A nanobody against a YabP/YqfC family sporulation protein

The site on this Lachnospiraceae protein of the YabP/YqfC sporulation family is a patch of strands and loops where tyrosines and isoleucines lie among charged residues. A binder has to cover the rings and greasy side chains without leaving hydroxyls or backbone groups short of hydrogen-bond partners.

Target sequence: MMKKMNNIGSSWLGRMQIPPDLAYQESVITFWGKREVSIENYRHILEYRCGRIVLLLKNGKLCINGTNLIITKYSQEEMKISGQIHEITFES

Starting nanobody: EVQLVESGGGLVQAGGSLRLSCAASGSTISGNLVGWYRQAPGKQRVVVASIISENLIFYSNSVKGRFTISRDNAKNTVYLQMNSLKPEDTAVYYCWLLTRSGNSYWGQGTQVTVSS

Structure prediction before any mutation:
């Protein structure tokens, strides 16, 4: 049994209480300007070229186009990409 | 303990070739991202090439067509074949590993010197 979360703040249990991004199965994409992007909760990398990186996400593909795109972190949970980002698209 | 040991550097005439090797221990290269950076005197360390798999290979524009990265998973070793070398390729070359566990490792470097 669970109380309202926001101004109450406790439960569990979580049962029930599953954070919205929990869908943690959902990807979280964070930009620092146009020079760096971090992608959390991606599945696999599908393409890796100087001008293009494509990641498989839970619900489709994330396509990143730019120049000098370099992977600077490649963990299971997070990828960081540096370079000049020109375009980001989501495809099925 | 993860270690990356580069070898194969040296002095070579312009137009010549060298093959660098990086033997990894303490972590596998299979499934991870491994590659090469270089640092010329007075400059920042910059990427040269990296490989995740035979179909997922990055080359910087300055070396594309002249350098080839490859790996031997059984020997846990990554290679850089450097052809048509130019004086501008003179640098310390570093092996570099990004693991799926979130860690980053560097070798100690091997000097490549290309004379005119």
């Amino acid at each position: 049994m669970m109380k309202k979360m926001n101004n109450i703040g406790s439960s569990w249990l979580g049962r029930m209480q599953i954070p919205p991004d929990l869908a943690y199965q959902e990807s979280v994409i964070t930009f620092w300007g146009k020079r760096e992007v971090s992608i959390e909760n991606y599945r696999h990398i599908l393409e890796y070229r100087c001008g293009r990186i494509v990641l498989l996400l839970k619900n489709g593909k994330l396509c990143i186009n730019g120049t000098n795109l370099i992977i600077t972190k490649y963990s299971q949970e997070e990828m960081k990409i540096s370079g000049q980002i020109h375009e980001i698209t989501f495809e099925s | 303990e993860v270690q990356l040991v580069e070898s194969g550097g040296g002095l070579v005439q312009a137009g010549g070739s060298l093959r660098l090797s990086c033997a990894a221990s303490g972590s596998t290269i299979s499934g991870n991202l491994v590659g090469w950076y270089r640092q010329a005197p007075g400059k920042q360390r910059v990427v040269v090439a990296s490989i995740i798999s035979e179909n997922l290979i990055f080359y910087s524009n300055s070396v594309k067509g002249r350098f080839t990265i490859s790996r031997d998973n059984a020997k846990n070793t990554v290679y850089l074949q450097m052809n048509s070398l130019k004086p501008e390729d003179t640098a310390v070359y570093y092996c570099w590993l990004l693991t799926r566990s979130g860690n980053s490792y560097w070798g100690q470097g091997t000097q490549v010197t290309v004379s005119s």

All structures and outcomes here come from computation, not measurement. Numbering is sequential along each chain and follows no antibody scheme. The starting nanobody is the current lead until a variant displaces it.

Trial 1 is L33Y+R100V. Leu33 in CDR1 rests against target Tyr48, Ile71 and Tyr74. Arg100 in CDR3 lies along target Tyr74 and Gln76, hydrogen bonding to Tyr42 and the backbone of Ser75 and Gln76. Of the two designs, the better predicted binder is the current lead, by far. The variant has no reliable placement, perhaps because tyrosine crowds the leucine's space or valine lacks arginine's polar reach.

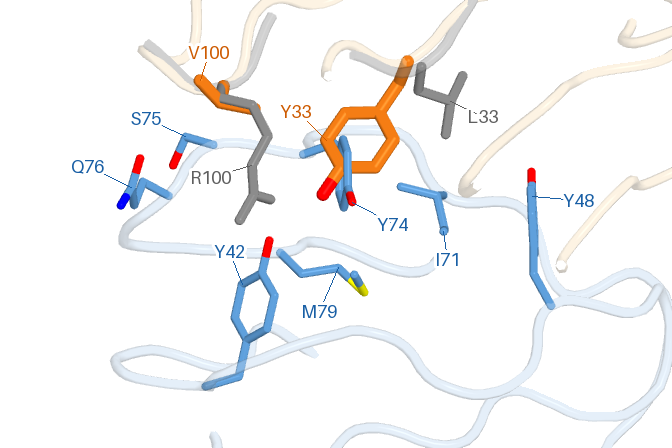
L33Y+R100V overlaid on the lead's pose, with old side chains gray, new ones orange, and target residues including Tyr42, Tyr48 and Tyr74 blue. Dashes in these pictures mark polar contacts in a single prediction; the text counts only contacts that most of the models share.

Trial 2 is N32D+L56W. Asn32 in CDR1 grazes target Tyr74, while Leu56 in CDR2 covers target Glu47 and Tyr48. Swapping these in is predicted to leave a much weaker binder. No dependable pose emerges. The bulky indole may not fit, though the added negative charge could also contribute.

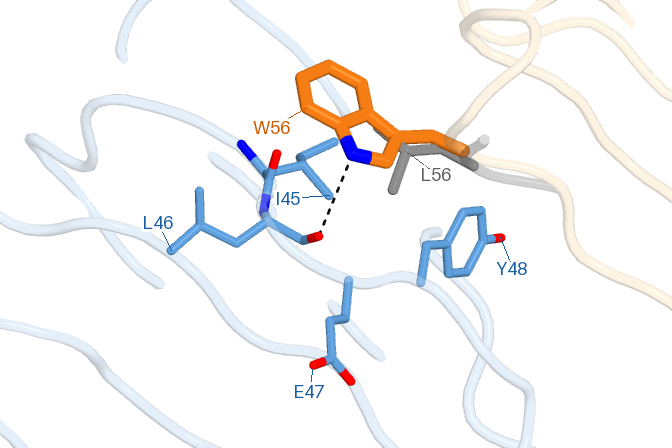
L56W beside target Ile45, Leu46, Glu47 and Tyr48.

Trial 3, G31R+I57V, replaces two rim residues: Gly31 in CDR1 brushes target Tyr74, and Ile57 in CDR2 brushes target Tyr48. The binder bearing them underperforms the current lead in the prediction. Both new residues keep the same faint contacts, and binder Leu56 gains packing against target Ile45, so the contacts do not explain the decline.

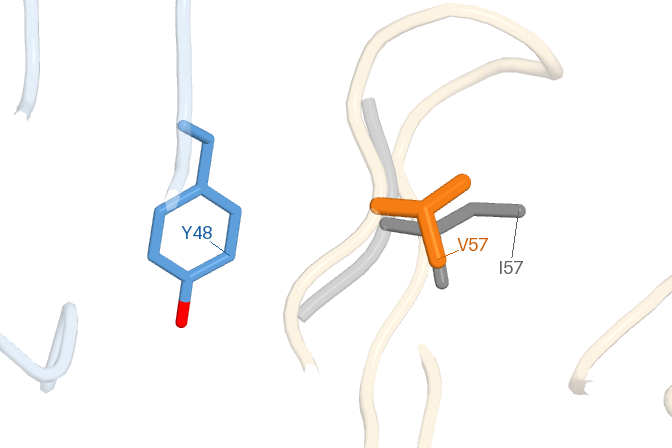
I57V beside target Tyr48.

Trial 4 is I52V+R100L. Ile52 in CDR2 sits among target Ile45, Tyr48 and Tyr74, and Arg100 bonds to target Tyr42 and the loop at Ser75 and Gln76. Between lead and variant, the prediction strongly favors the lead. The variant cannot be placed with confidence. Valine probably fills less space, and leucine cannot make side-chain hydrogen bonds.

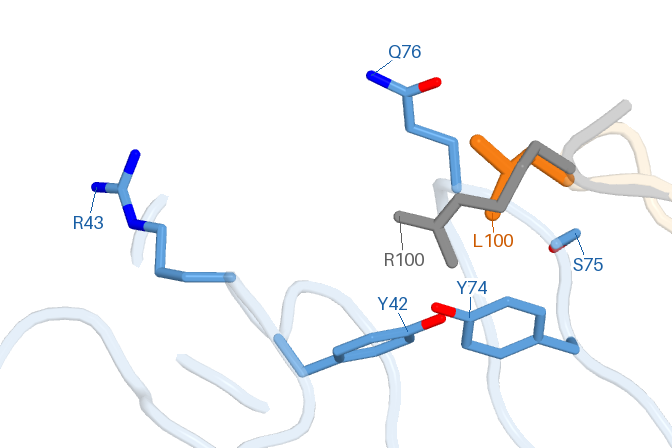
R100L overlaid on the lead's pose, near target Tyr42, Tyr74, Ser75 and Gln76.

Trial 5, G31W+I52V, changes the glycine beside target Tyr74 and the isoleucine bridging target Ile45, Tyr48 and Tyr74. These replacements are expected to weaken binding greatly. The nanobody adopts a different pose, in which Val52 touches only target Tyr74 and Trp31 has no steady partner. Two poor results now include Val52, suggesting that the missing methyl group matters, though neither isolates it.

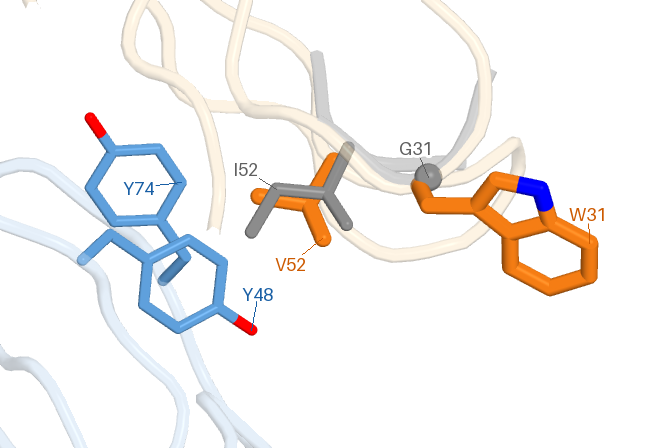
G31W+I52V near target Tyr48 and Tyr74, with the lead overlaid on the variant's pose.

Trial 6 is L33M+F58K. Leu33 meets target Tyr48, Ile71 and Tyr74, and Phe58 in CDR2 lies against target Tyr48, Cys50 and Ile70. The modelled variant performs far below the current lead. Its pose changes, putting Met33 on target Ile45 and Tyr74, and Lys58 on target Tyr74, Ser75 and Gln76. A flexible, charged chain may be a poor match for the patch the ring covered.

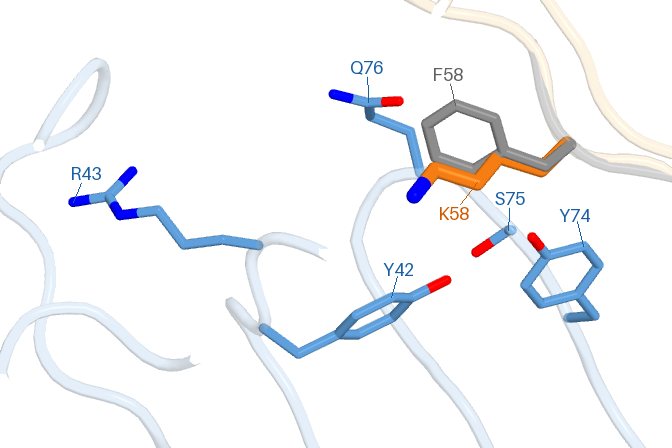
F58K near target Tyr74, Ser75 and Gln76, with the lead overlaid on the variant's pose.

Trial 7 is G31P+F58H. Gly31 skims target Tyr74, and Phe58 makes only packing contacts with target Tyr48, Cys50 and Ile70. Of the two designs, the better predicted binder is the variant. His58 lies against target Tyr48, Arg49 and Cys50 and hydrogen bonds to the backbone of Leu69, while binder Trp96 in CDR3 picks up target Ile70. Pro31 still only skims target Tyr74. The new bond is a plausible cause, although proline may also stiffen CDR1. Both replacements are carried into the current lead.

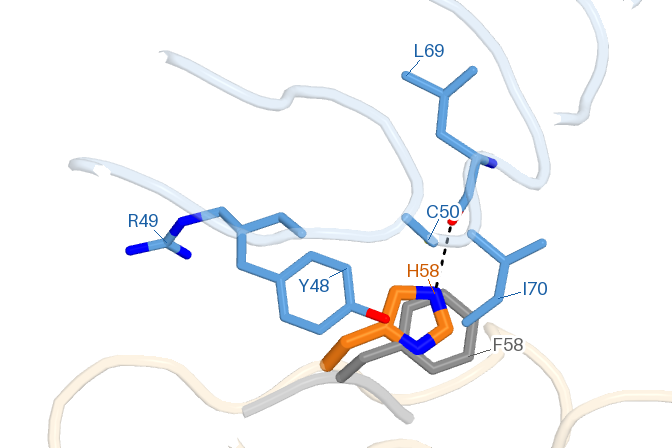
F58H among target Tyr48, Arg49, Cys50, Leu69 and Ile70.

Trial 8 is R100K+G102W, both in CDR3. Arg100 now bonds to target Tyr42 and the backbone from Tyr74 to Gln76, while Gly102 lightly touches target Lys73 and Ser75. Swapping in the pair gives a much weaker predicted binder, with no trustworthy pose. Lysine keeps the charge but may not reproduce the bonds of arginine's forked tip, and tryptophan may distort the loop.

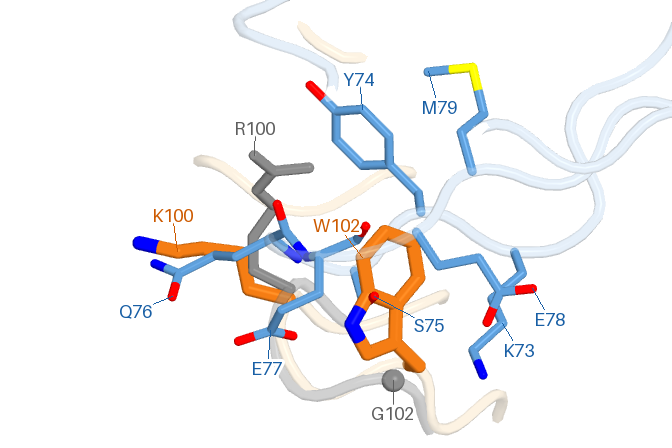
R100K+G102W overlaid on the lead's pose, along target Lys73 to Met79.

Trial 9 is P31V+I57W. Pro31 and Ile57 make only glancing contact with target Tyr74 and Tyr48, respectively. The binder bearing these replacements is predicted to fall far short of the current lead. Its placement is uncertain. Such light contacts explain little, but a changed loop shape or the indole's bulk could be responsible.

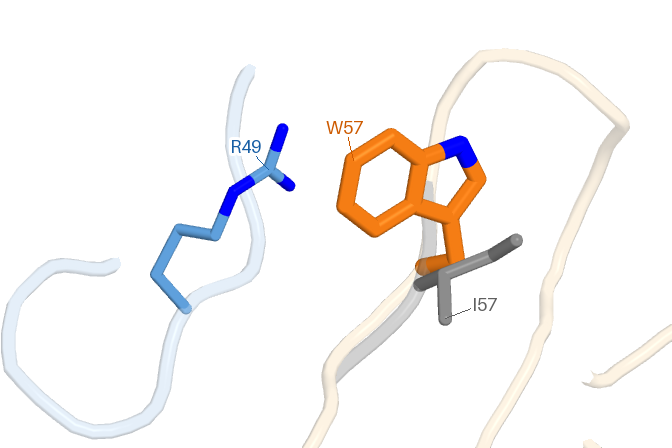
I57W beside target Arg49.

Trial 10 is Y59M+R100L. Tyr59 in CDR2 just reaches target Cys50, and Arg100 holds target Tyr42 and the stretch from Tyr74 to Gln76. Of lead and variant, the lead is computed to bind far better. No convincing complex results. Every variant lacking Arg100 has fared this way, which points to its hydrogen bonds, although each carries a second replacement.

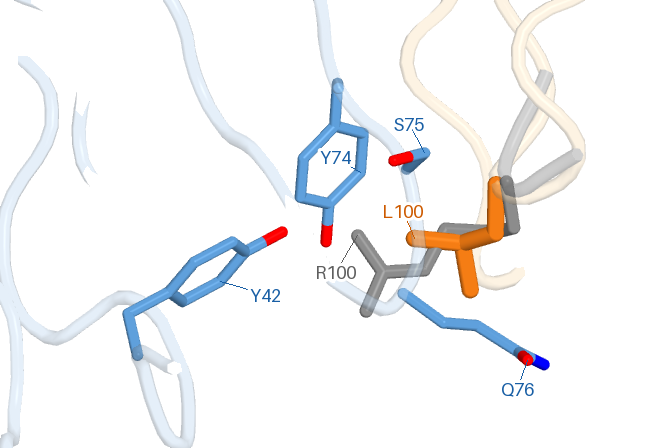
R100L near target Tyr42, Tyr74, Ser75 and Gln76.

Trial 11 is L56I+H58Y. Leu56 covers target Glu47 and Tyr48, and His58 lies along target Tyr48 to Cys50 while bonding to Leu69. The exchange is expected to leave a far weaker binder. Ile56 moves to target Ile45 and Leu46, and Tyr58 keeps the histidine's packing and adds target Ile70 but lacks the backbone bond. Binder Leu33 and Ile52 lose their packing on target Tyr48, and binder Ser50 loses its hydrogen bond to it. Modest changes in shape seem enough to unsettle the whole cluster around that ring.

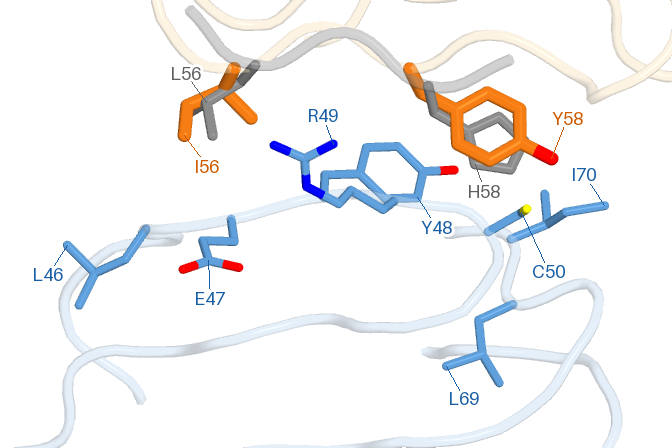
L56I+H58Y near target Leu46, Tyr48, Leu69 and Ile70.

Trial 12 is L98Y+T99Y in CDR3. Leu98 spans the target strand from Ile71 to Tyr74, and Thr99 grazes target Tyr74 and Ser75. In the prediction, this binder greatly underperforms the current lead. It finds no reliable pose, possibly because two rings are too much for a loop lying so close to the strand.

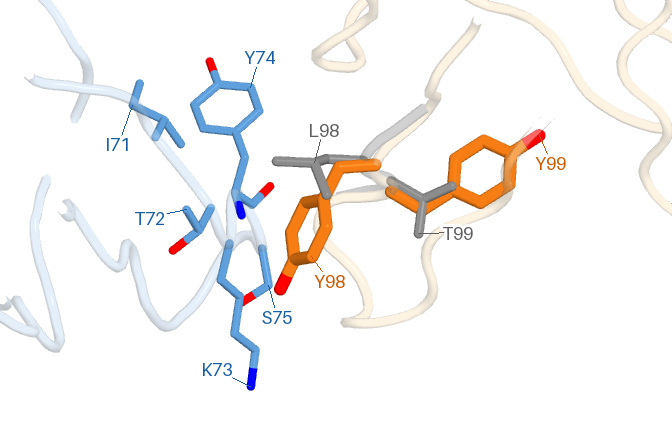
L98Y+T99Y overlaid on the lead's pose, along target Ile71 to Ser75.

Trial 13, L56H+L98V, replaces the leucine over target Glu47 and Tyr48 and the one over target Ile71 to Tyr74. The better predicted binder of the two is the current lead, by a wide margin. The variant's contacts cannot be assigned confidently. A more polar residue at one position and a shorter one at the other may erode hydrophobic cover on both strands.

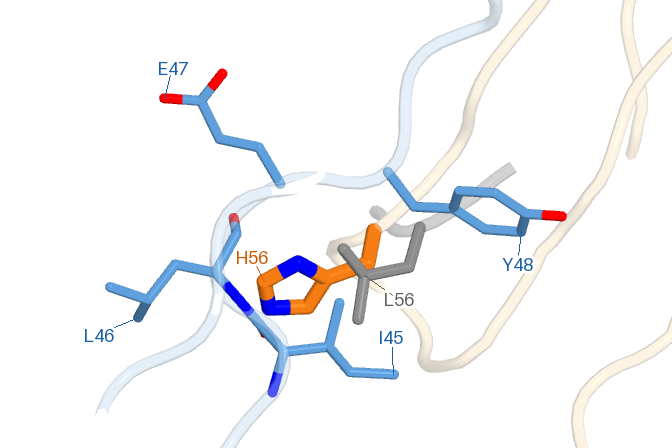
L56H beside target Ile45 to Tyr48.

Trial 14 is S50D+L98G. Ser50 in CDR2 hydrogen bonds to target Tyr48, and Leu98 lies across target Ile71 to Tyr74. Swapping these in sharply weakens predicted binding. In a different pose, Asp50 bonds to and rests against target Tyr74, while Gly98 only brushes target Trp12. Removing the leucine side chain and bringing a charge into a greasy interface could each be costly.

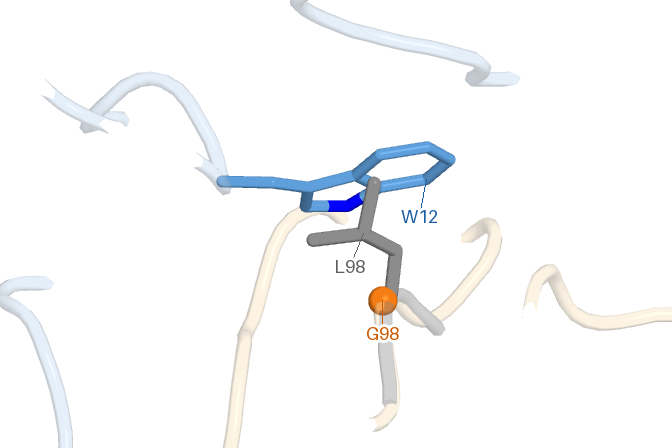
L98G near target Trp12, with the lead overlaid on the variant's pose.

Trial 15 is I52M+H58L. Ile52 contacts target Ile45, Tyr48 and Tyr74, and His58 supplies the bond to target Leu69. The binder carrying both is modelled as far inferior to the current lead. Its pose is unresolved. Leucine cannot supply that bond, and methionine may fit less snugly than branched isoleucine.

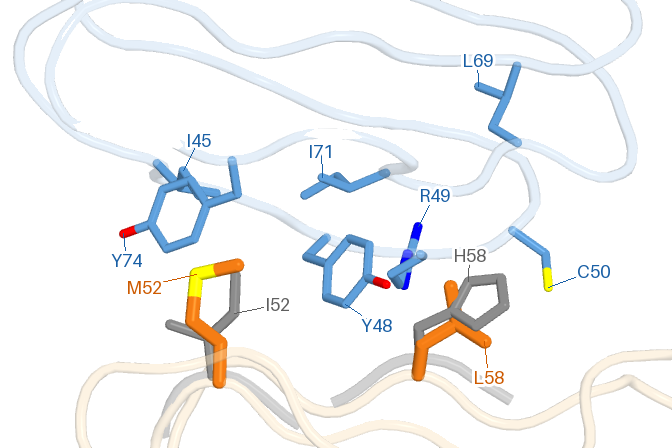
I52M+H58L among target Ile45, Tyr48, Leu69 and Tyr74.

Trial 16 is I57V+H58N. Ile57 brushes target Tyr48, while His58 packs along target Tyr48 to Cys50 and bonds to Leu69. Of the two designs, the variant is predicted to bind better. Asn58 keeps that packing and the backbone bond, and Val57 lightly touches target Tyr48 and Arg49. The nearly unchanged contacts do not explain the gain, though a compact amide might make the bond more comfortably. Val57 also appeared in the weaker variant of trial 3, so its contribution is unclear. Both replacements join the current lead.

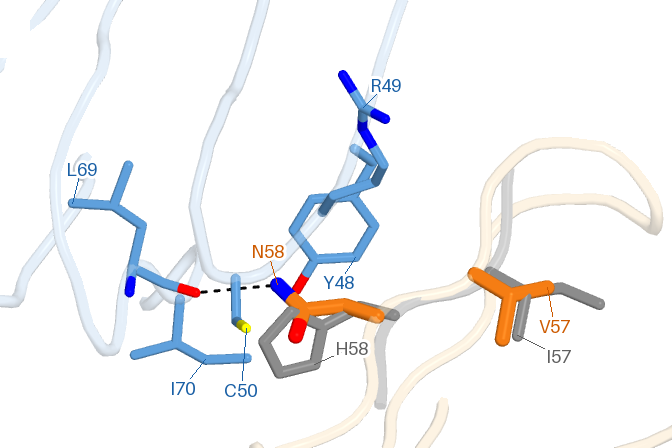
I57V+H58N among target Tyr48, Arg49, Cys50 and Leu69.

Trial 17 is N32M+L33W. Asn32 skims target Tyr74, and Leu33 nestles among target Tyr48, Ile71 and Tyr74. The pair is expected to make a much weaker binder. No dependable pose appears. As with tyrosine at binder position 33, a large ring probably overfills the space.

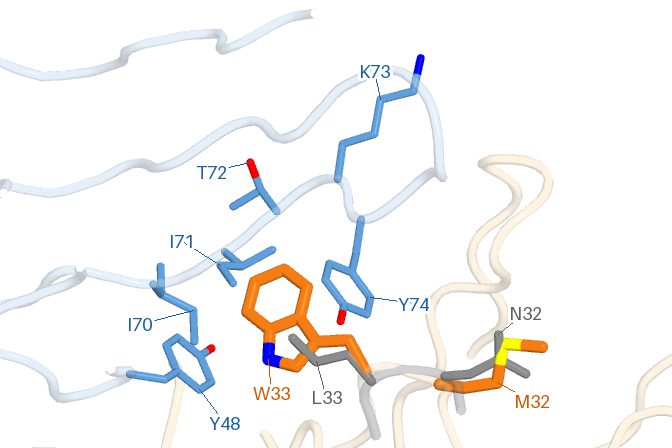
N32M+L33W overlaid on the lead's pose, near target Tyr48, Ile71 and Tyr74.

Trial 18 is I52T+G102F. Ile52 bridges target Ile45, Tyr48 and Tyr74, and Gly102 grazes target Lys73 and Ser75. The binder bearing these replacements trails the current lead badly in predicted binding. It cannot be placed reliably. Threonine may be too small and polar for the hydrophobic patch, or CDR3 may need its glycine.

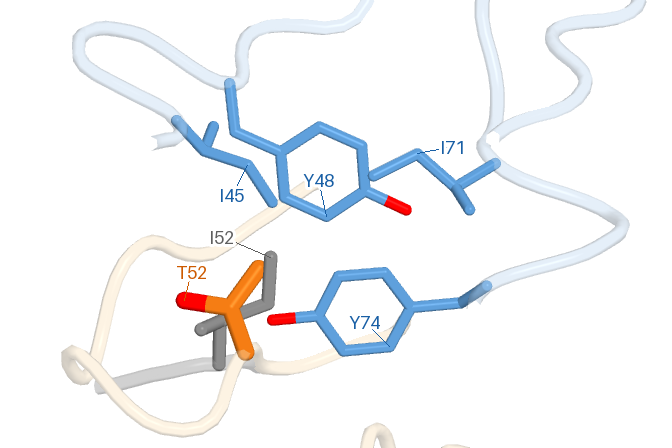
I52T among target Ile45, Tyr48, Ile71 and Tyr74.

The best design overall comes from trial 16 and carries G31P+I57V+F58N relative to the start. It is predicted to bind far better than the starting nanobody, and its interface is modelled with confidence.

Final sequence: EVQLVESGGGLVQAGGSLRLSCAASGSTISPNLVGWYRQAPGKQRVVVASIISENLVNYSNSVKGRFTISRDNAKNTVYLQMNSLKPEDTAVYYCWLLTRSGNSYWGQGTQVTVSS

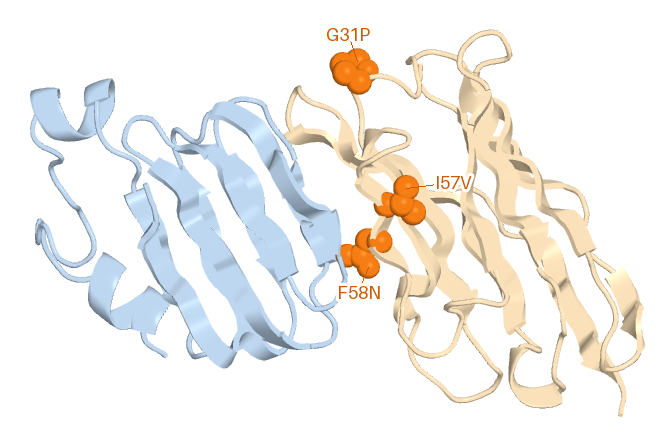
The final complex, with the target pale blue, the binder pale orange and the side chains of G31P+I57V+F58N as orange spheres.

The predictions favor a binder that surrounds target Tyr48 and Tyr74 with medium-sized aliphatic side chains, here Leu33, Ile52, Leu56 and Leu98, with framework Val47 and CDR3 Trp96 covering target Ile70. They also favor well-placed polar groups: binder Ser50 for target Tyr48, and binder Arg100 for target Tyr42 and the backbone from Tyr74 to Gln76. Binder position 58 does best with a side chain that both packs and bonds to the target's Leu69 backbone, as asparagine and histidine do.

Because the replacements all come in pairs, these individual preferences are inferences. With that limit, the predictions argue against large rings at binder positions 33, 56, 98 and 102, reshaping Ile52, shortening Leu98, placing a charge at 50 or 58, and giving up Arg100.